Shaping a minibinder against a LytTR domain

A tyrosine on one of the target's strands lay at the heart of this site, with a histidine nearby and lysines and arginines around the edges. The target was an HTH LytTR-type domain-containing protein from Lachnospiraceae, possibly a single domain of it, and the binder was a 94-residue minibinder. All structures and changes in binding described here were computed, and none was checked by experiment.

Target sequence: MRRNRQLFINTRNRGITIDADKILYIESVSRKVKIHTMQEIVEAYAALGELERQLGGSFYRCHRGYLVNMAHIREYKSDCITLTGGDTVYLTKKKYGEFVNTYMWYLQNGGAFSV

Starting binder: GMSLRELVRRFAEEIGGGNPKENFYRFFKKYYDYFKKNPKALYLFKMFYFRRVRRPFPERLWSDMPQPDEDNDELFREVYDLMDEAEELRRELQ

The two are predicted to dock like this:
Amino acid sequence: MRRNRQLFINTRNRGITIDADKILYIESVSRKVKIHTMQEIVEAYAALGELERQLGGSFYRCHRGYLVNMAHIREYKSDCITLTGGDTVYLTKKKYGEFVNTYMWYLQNGGAFSV
Amino acid sequence: GMSLRELVRRFAEEIGGGNPKENFYRFFKKYYDYFKKNPKALYLFKMFYFRRVRRPFPERLWSDMPQPDEDNDELFREVYDLMDEAEELRRELQ
């Protein structure tokens, strides 16, 4: 059982709990974040750094404006990462090497089926 | 020269919401020399492109230009605030 399974969000007039496993990526927009899940986009006043700290291990900060869930990566290139569903997030050029190392470690430690 | 707020106003007026890739390329060509001299402006343009087009701006078009430190928190906030201003101006011009 994973310990960082839920993210707690206050929106304008309700509180929302989101299963971390259902989050694809989070992006900064207009001093808010858009949390892209498998089913919906949840918009909230939050900082990516705080969400990164709350969400932990399977999430990677690929750019100051993007936080990606490695569990949902389909493909990566030197300048972007593609999630299942086809959306892309920006990958800072300087972070590419670190990202590849982190992602390979993630996969080796039970992230996905290997061939 | 042109200030970043003037560039933001130009973004709102000239890129719009129609065919965003073509408008971005035309804009980049028009202000090419400005971007070569202004790494912060180049970063703003690249991130604005990515937010709208959802693909990186082709590296071959800017790779010879001076690059900002994209990991810098102060620069990130300034650039993202300016992108938000550009979107507000575009909505006002609609």
């Amino acid at each position: 059982m994973r310990r960082n399974r839920q993210l707690f969000i206050n929106t304008r007039n309700r509180g929302i709990t989101i299963d971390a496993d259902k989050i694809l990526y989070i992006e900064s927009v207009s001093r808010k974040v858009k949390i892209h899940t498998m089913q919906e986009i949840v918009e909230a006043y939050a900082a990516l750094g705080e969400l990164e700290r709350q969400l932990g291990g399977s999430f990677y900060r690929c750019h100051r404006g993007y936080l990606v869930n490695m569990a949902h990566i389909r493909e990566y290139k030197s300048d972007c990462i593609t999630l299942t569903g086809g959306d892309t997030v920006y990958l800072t050029k300087k972070k590419y090497g670190e990202f590849v190392n982190t992602y390979m470690w993630y996969l080796q430690n039970g992230g996905a089926f290997s061939v | 020269g042109m200030s970043l707020r003037e560039l933001v106003r130009r973004f709102a007026e000239e890129i719009g919401g129609g065919n965003p890739k073509e408008n971005f390329y035309r804009f980049f060509k028009k202000y090419y020399d400005y971007f070569k001299k202004n790494p912060k402006a180049l970063y703003l343009f690249k991130m604005f492109y990515f937010r709208r087009v959802r693909r990186p701006f082709p590296e071959r078009l800017w790779s010879d230009m001076p690059q900002p430190d994209e990991d810098n928190d102060e620069l990130f906030r300034e650039v993202y605030d300016l992108m938000d201003e550009a979107e507000e101006l575009r909505r006002e011009l609609q």

The binder's third helix lay against the target's Y90 and H63, its fourth helix covered S28, S30, R31 and H63 to G65, and the loop between them reached from E27 to K93 and K94. Each variant was made from the best design so far, the working design, and compared with it.

R51L+R54Y came first, and predicted affinity fell sharply. The binder's R51 had rested against the target's V29, while R54 formed a salt bridge with the target's E27 and a backbone hydrogen bond to T88. Neither replacement carries a charge, so losing the E27 pairing is a plausible cause, but the variant could not be docked reliably.

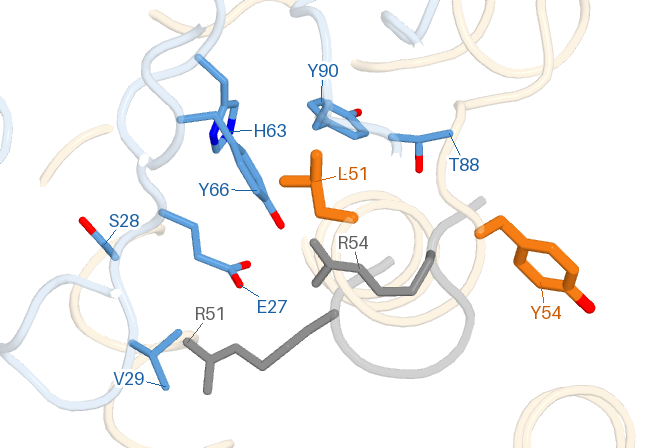
R51L+R54Y laid onto the earlier pose near the target's E27, V29 and T88, with old side chains gray, new ones orange and target residues blue. Dashes in these pictures mark polar contacts in a single prediction; the discussion ignores those that don't recur across predictions.

With R54V+Y80K, the modelled interaction became much weaker, and its geometry was uncertain. Valine cannot pair with the target's E27, and lysine lacks the flat ring that the binder's Y80 had laid against the target's S28, H63 and G65. Either change could have been responsible.

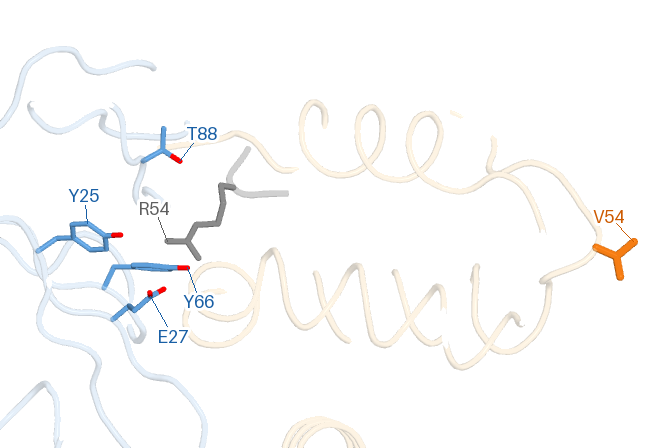
R54V laid onto the earlier pose, with the target's Y25, E27, Y66 and T88.

R54E+E70T underperformed badly in silico, with no dependable placement. Glutamate at binder position 54 would face the like charge of the target's E27, and threonine may be too short to keep E70's hydrogen bond to the target's Y90. All the replacements for R54 had removed its positive charge, suggesting that the charge mattered, though none was tested alone.

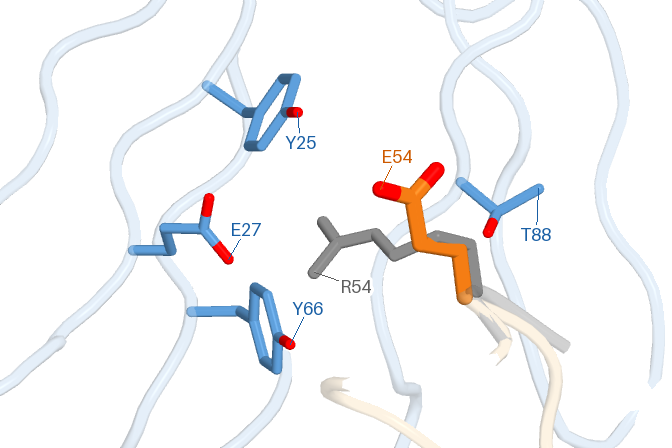
R54E laid onto the earlier pose beside the target's E27, Y66 and T88.

E70S+Y80H was predicted to bind far more weakly. Serine shortened the side chain that had reached the target's Y90, and histidine offered a smaller, more polar ring to the target's S28, H63 and G65. The arrangement of the complex was too doubtful to show which mattered.

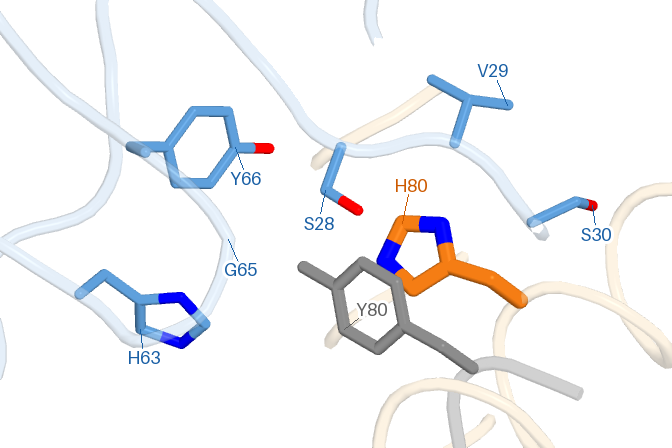
Y80H with the target's S28, S30, H63 and G65.

For Q67E+A86L, predicted affinity increased. The binder's Q67 had made no lasting contact, whereas E67 lay along the target's K93 and formed a salt bridge with it. Glutamate has about glutamine's reach and adds a charge that suits lysine, so it was the likelier contributor. Binder position 86 stayed off the target, although an indirect effect cannot be excluded. Elsewhere, the binder's F76 lost contact with the target's H63, and D84 lost its hydrogen bond to the backbone of the target's S30. Both substitutions entered the working design.

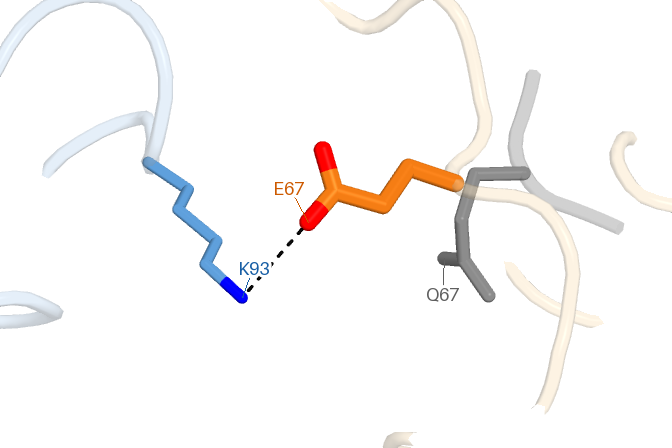
Q67E beside the target's K93.

M47F+E67K lowered predicted affinity steeply and left the binder's position unresolved. Lysine at 67 would turn the new attraction to the target's K93 into repulsion. The binder's flexible M47 had fitted against the target's H63 and Y90, where a rigid phenyl ring may have been harder to accommodate.

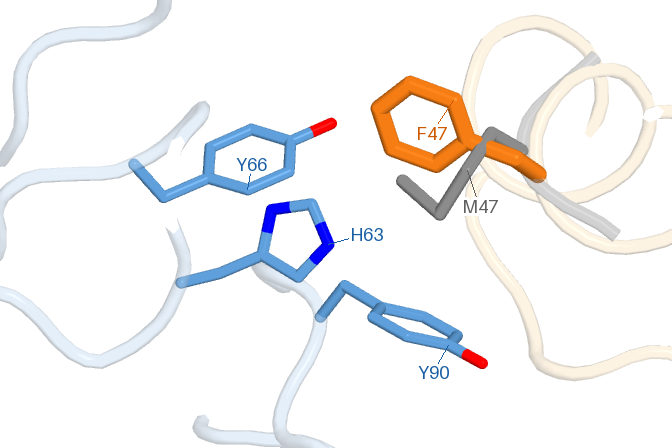
M47F among the target's H63, Y66 and Y90.

After K46A+R77G, the modelled interaction was far weaker and no convincing complex emerged. Alanine cannot supply the hydrogen bond that the binder's K46 was then making to the target's Y90. Glycine removed a like charge from beside the target's R31, but it also removed R77's packing there and may have loosened the fourth helix.

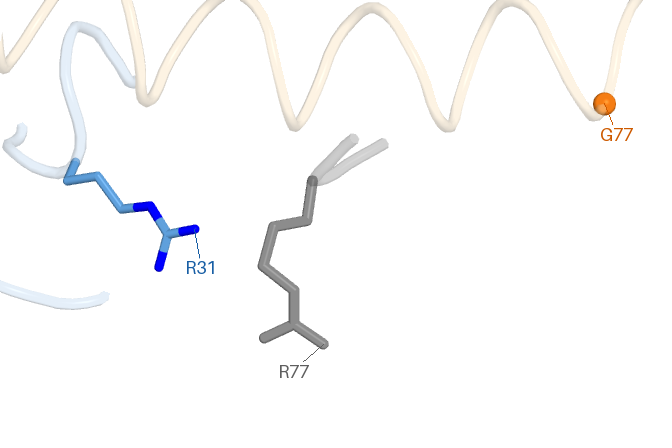
R77G laid onto the earlier pose next to the target's R31.

M65F+D71E outperformed the working design in silico. The binder's D71 had only grazed the target's R64, K94 and K95. Glutamate, longer by one methylene, settled against K95 and formed a salt bridge, so extra reach may explain the gain. Binder position 65 had no persistent target contact before or after, and its share is unknown. The binder also gained packing of E70 on the target's Y90, F76 on H63 and Y80 on G65. Both substitutions were carried forward.

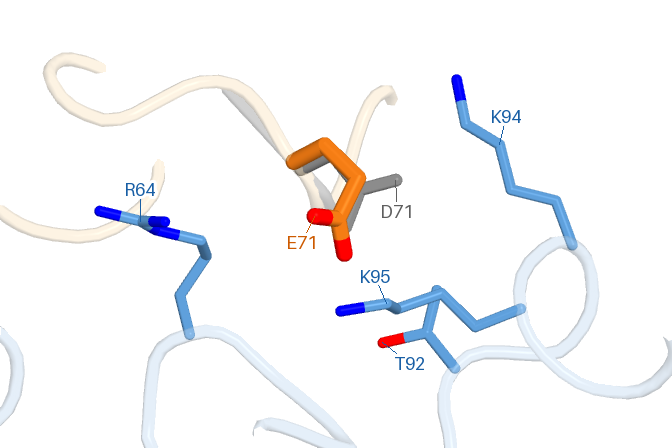
D71E with the target's R64, T92, K94 and K95.

R51V+R55E brought a large decrease in predicted affinity. The binder's R51 had by now been only brushing the target's S28 and V29, and V51 brushed Y66 instead. E55 lost R55's faint contact with the target's T88. Further away, the binder's R77 came off the target's R31, and Y80 came off G65. These modest changes do not readily explain so large a drop.

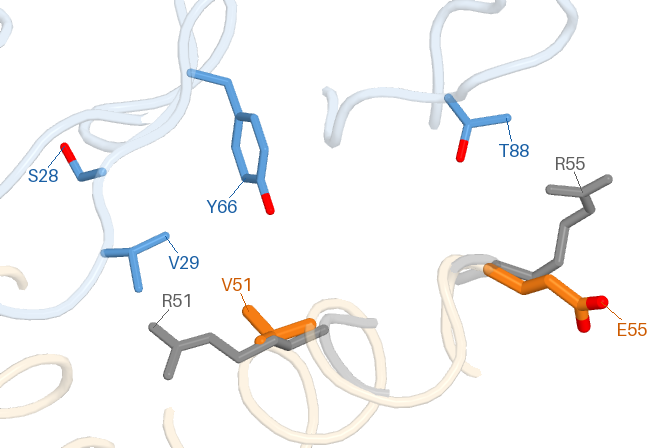
R51V+R55E near the target's S28, V29, Y66 and T88.

Y43F+F76Y was predicted to bind much more weakly. Without its hydroxyl, binder residue 43 lost its hydrogen bond and packing with the target's H63 and leaned on Y90 instead. With a hydroxyl added, residue 76 kept the target's R64 but left H63 and G65. The binder shifted, gaining contacts from K46 to the target's Y90 and from F50 to C80, but losing those from F50 to Y66, R54 to T88 and P56 to D79. The surface around the target's H63 seemed sensitive to where a hydroxyl sat.

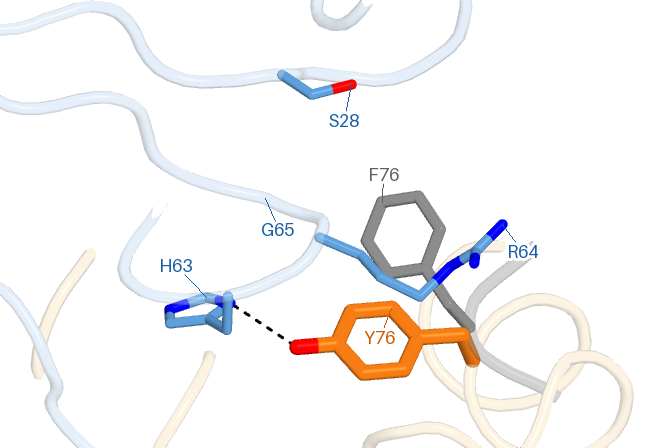
F76Y with the target's S28, H63, R64 and G65.

With E71K+D81E, predicted affinity dropped a long way, and the docking was unreliable. Lysine at binder position 71 would confront the target's K95 where glutamate had paired with it. D81E kept the charge that had bridged to the target's R31, making it the milder change chemically, though its extra length could also have hurt.

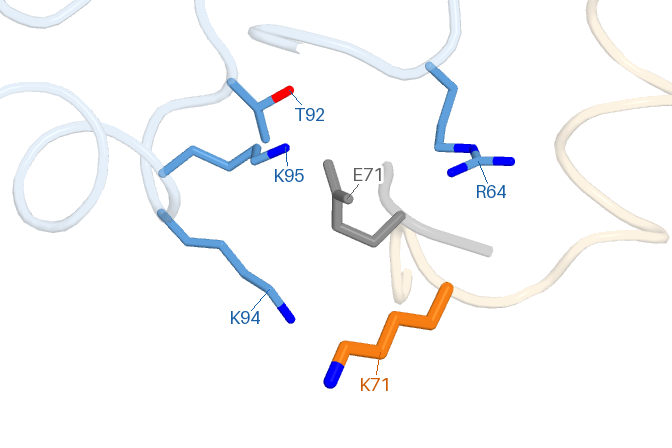
E71K laid onto the earlier pose near the target's R64, K94 and K95.

Y43P+Y80V fell far behind in silico and gave no trustworthy binding mode. Both substitutions removed binder rings from the target's H63. Proline also gives up the tyrosine's hydrogen bond and can distort a helix, while valine is probably too small to cover the target's S28 and G65 as Y80 had.

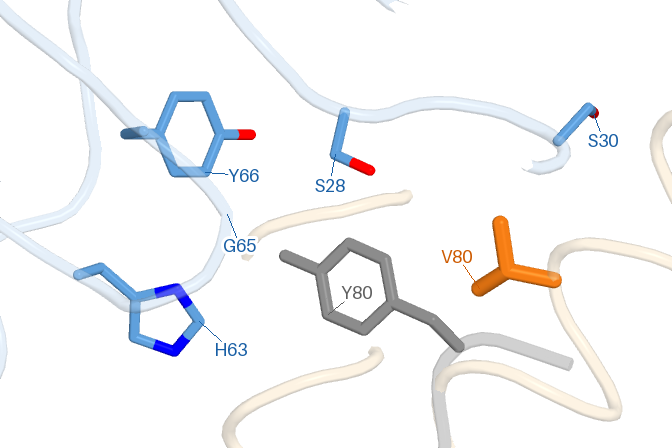
Y80V laid onto the earlier pose, with the target's S28, H63 and G65.

For M47K+R77K, the modelled interaction weakened greatly, leaving the placement in doubt. Lysine at 47 would put a charge where methionine had nestled against the target's H63 and Y90, and lysine at 77 kept a like charge beside the target's R31. Taken with M47F, this hinted that position 47 prefers a flexible, nonpolar side chain.

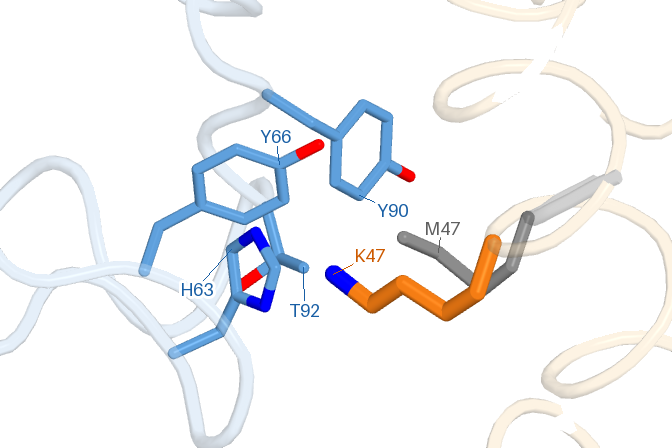
M47K with the target's H63, Y66, Y90 and T92.

P56H+Y80S decreased predicted affinity by a wide margin. The binder's P56 had sat snugly on the target's D79 and C80, which histidine only skimmed. The small S80 kept no regular contact where the tyrosine had covered the target's S28, H63 and G65. The binder moved, and its E71 and R77 lost their packing on the target's K95 and R31. Lost packing at either substituted site may have let it slide.

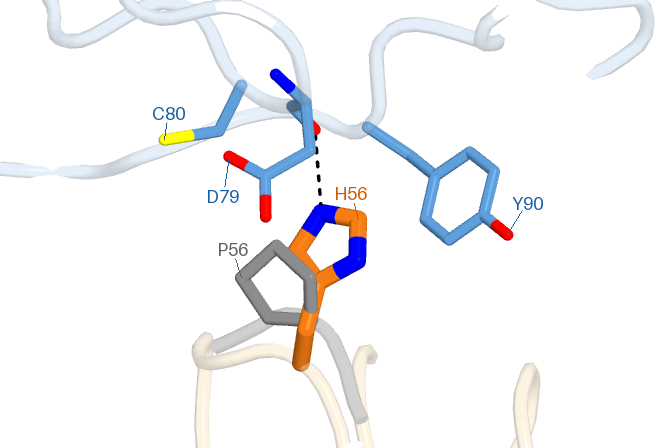
P56H beside the target's D79, C80 and Y90.

F45L+F48Y was predicted to bind more tightly. Neither position, both in the binder's third helix, held a contact with the target before or after. Nearby, the binder's K46 regained its hydrogen bond to the target's Y90, and E70 formed one to T92, while Y80 slipped off G65. A change in the binder's internal packing is possible, but the contacts do not establish a cause. The pair joined the working design.

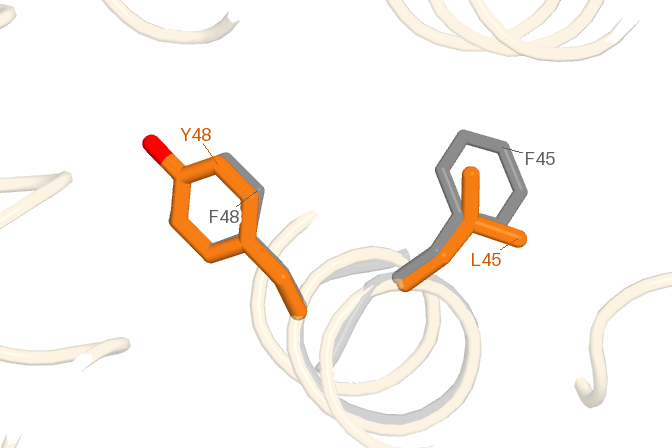
F45L+F48Y, with no target residue close enough to be drawn.

With E67D+D73N, predicted affinity fell heavily. The shorter D67 hardly reached the target's K93, losing the salt bridge and packing. The neutral N73 still touched and hydrogen-bonded to the target's R64, but no longer formed a salt bridge. The hydrogen bonds from the binder's K46 to the target's Y90 and from E70 to T92 also disappeared. Reach and charge may both count at these basic residues.

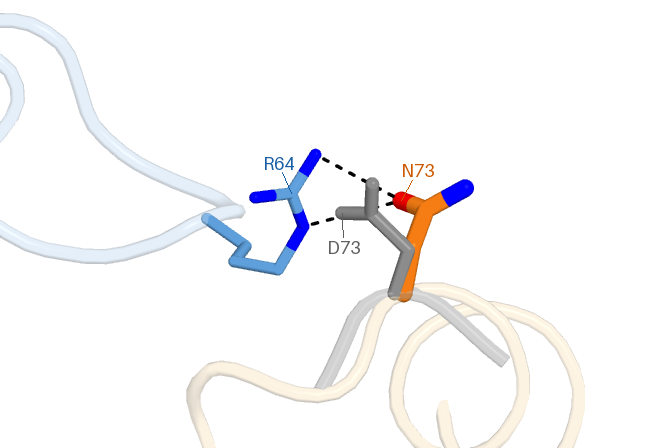
D73N next to the target's R64.

E71V+Y80F underperformed severely in silico, and the complex could not be modelled with confidence. Valine lacks the length and charge of the binder's E71, which had been resting on the target's K95. Phenylalanine kept a ring for the target's S28 and H63 but dropped the hydroxyl, whose importance could not be separated from the change at 71.

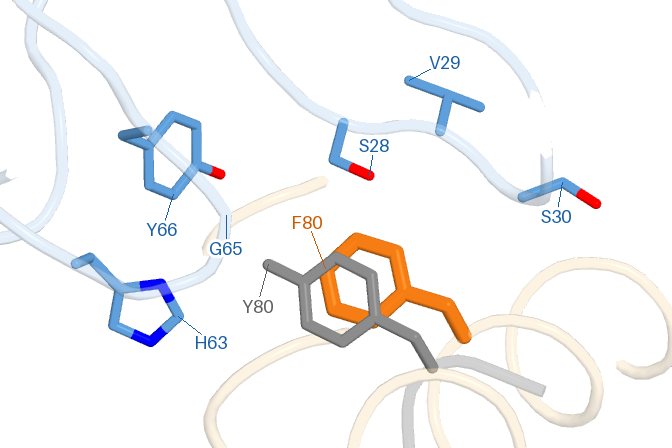
Y80F with the target's S28, S30, H63 and G65.

K46Y+Y80N made the modelled interaction much weaker, with no clear docking position. A bulky tyrosine replaced the binder lysine that hydrogen-bonded to the target's Y90, and asparagine offered less surface to the target's S28 and H63. Every variant that replaced the binder's Y80 had fared far worse, which suggests a preference for tyrosine, although each also carried another substitution.

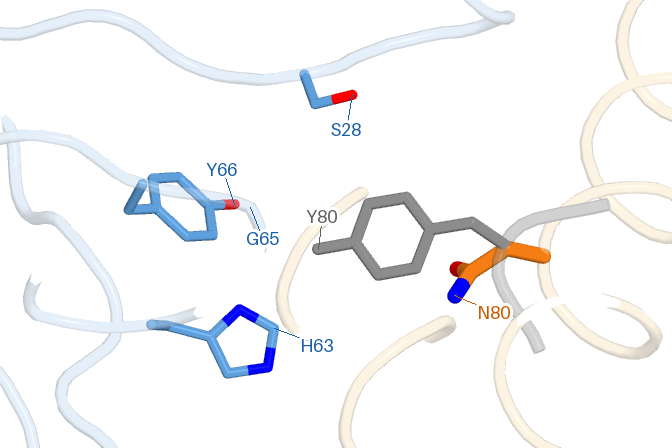
Y80N laid onto the earlier pose near the target's S28, H63, G65 and Y66.

The best design overall was the one reached with F45L+F48Y, carrying F45L+F48Y+M65F+Q67E+D71E+A86L in all. It was predicted to bind far more tightly than the starting binder, with a confidently modelled interface.

Final binder: GMSLRELVRRFAEEIGGGNPKENFYRFFKKYYDYFKKNPKALYLLKMYYFRRVRRPFPERLWSDFPEPDEENDELFREVYDLMDELEELRRELQ

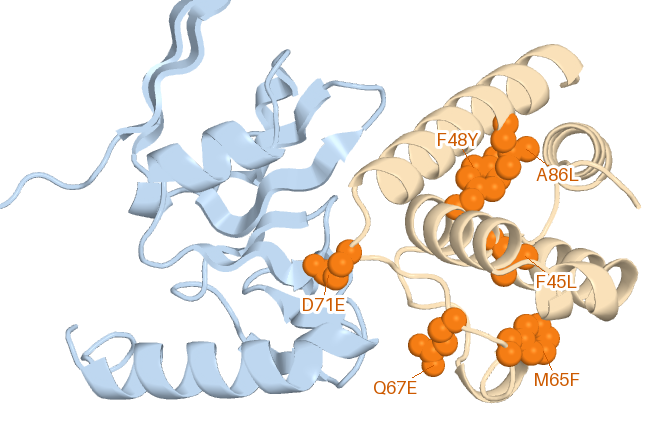
The final complex, with the target pale blue, the binder pale orange and the side chains that differ from the start as orange spheres.

Because substitutions always came in pairs, the preferences of single positions remain inferences. At the center, the predictions favored aromatic and nonpolar binder residues: F50 across the target's Y66 and T88 to Y90, a flexible M47 on H63 and Y90, F76 on H63 to G65, and Y80 on S28 and H63. A compact P56 covered the target's D79 and C80. Hydrogen bonds ran from the binder's Y43 to the target's H63, K46 to Y90, E70 to Y90 and T92, and D84 to S30.

Around the edges, the predictions favored complementary charges with enough reach. That meant binder glutamates at 59 and 67 for the target's K93 and at 71 beside K95, aspartates at 73 and 81 for R64 and R31, and arginine at 54 for E27. They argued against reversing or neutralizing these charges, shortening the glutamates, replacing Y80, or disturbing the rings around the target's H63.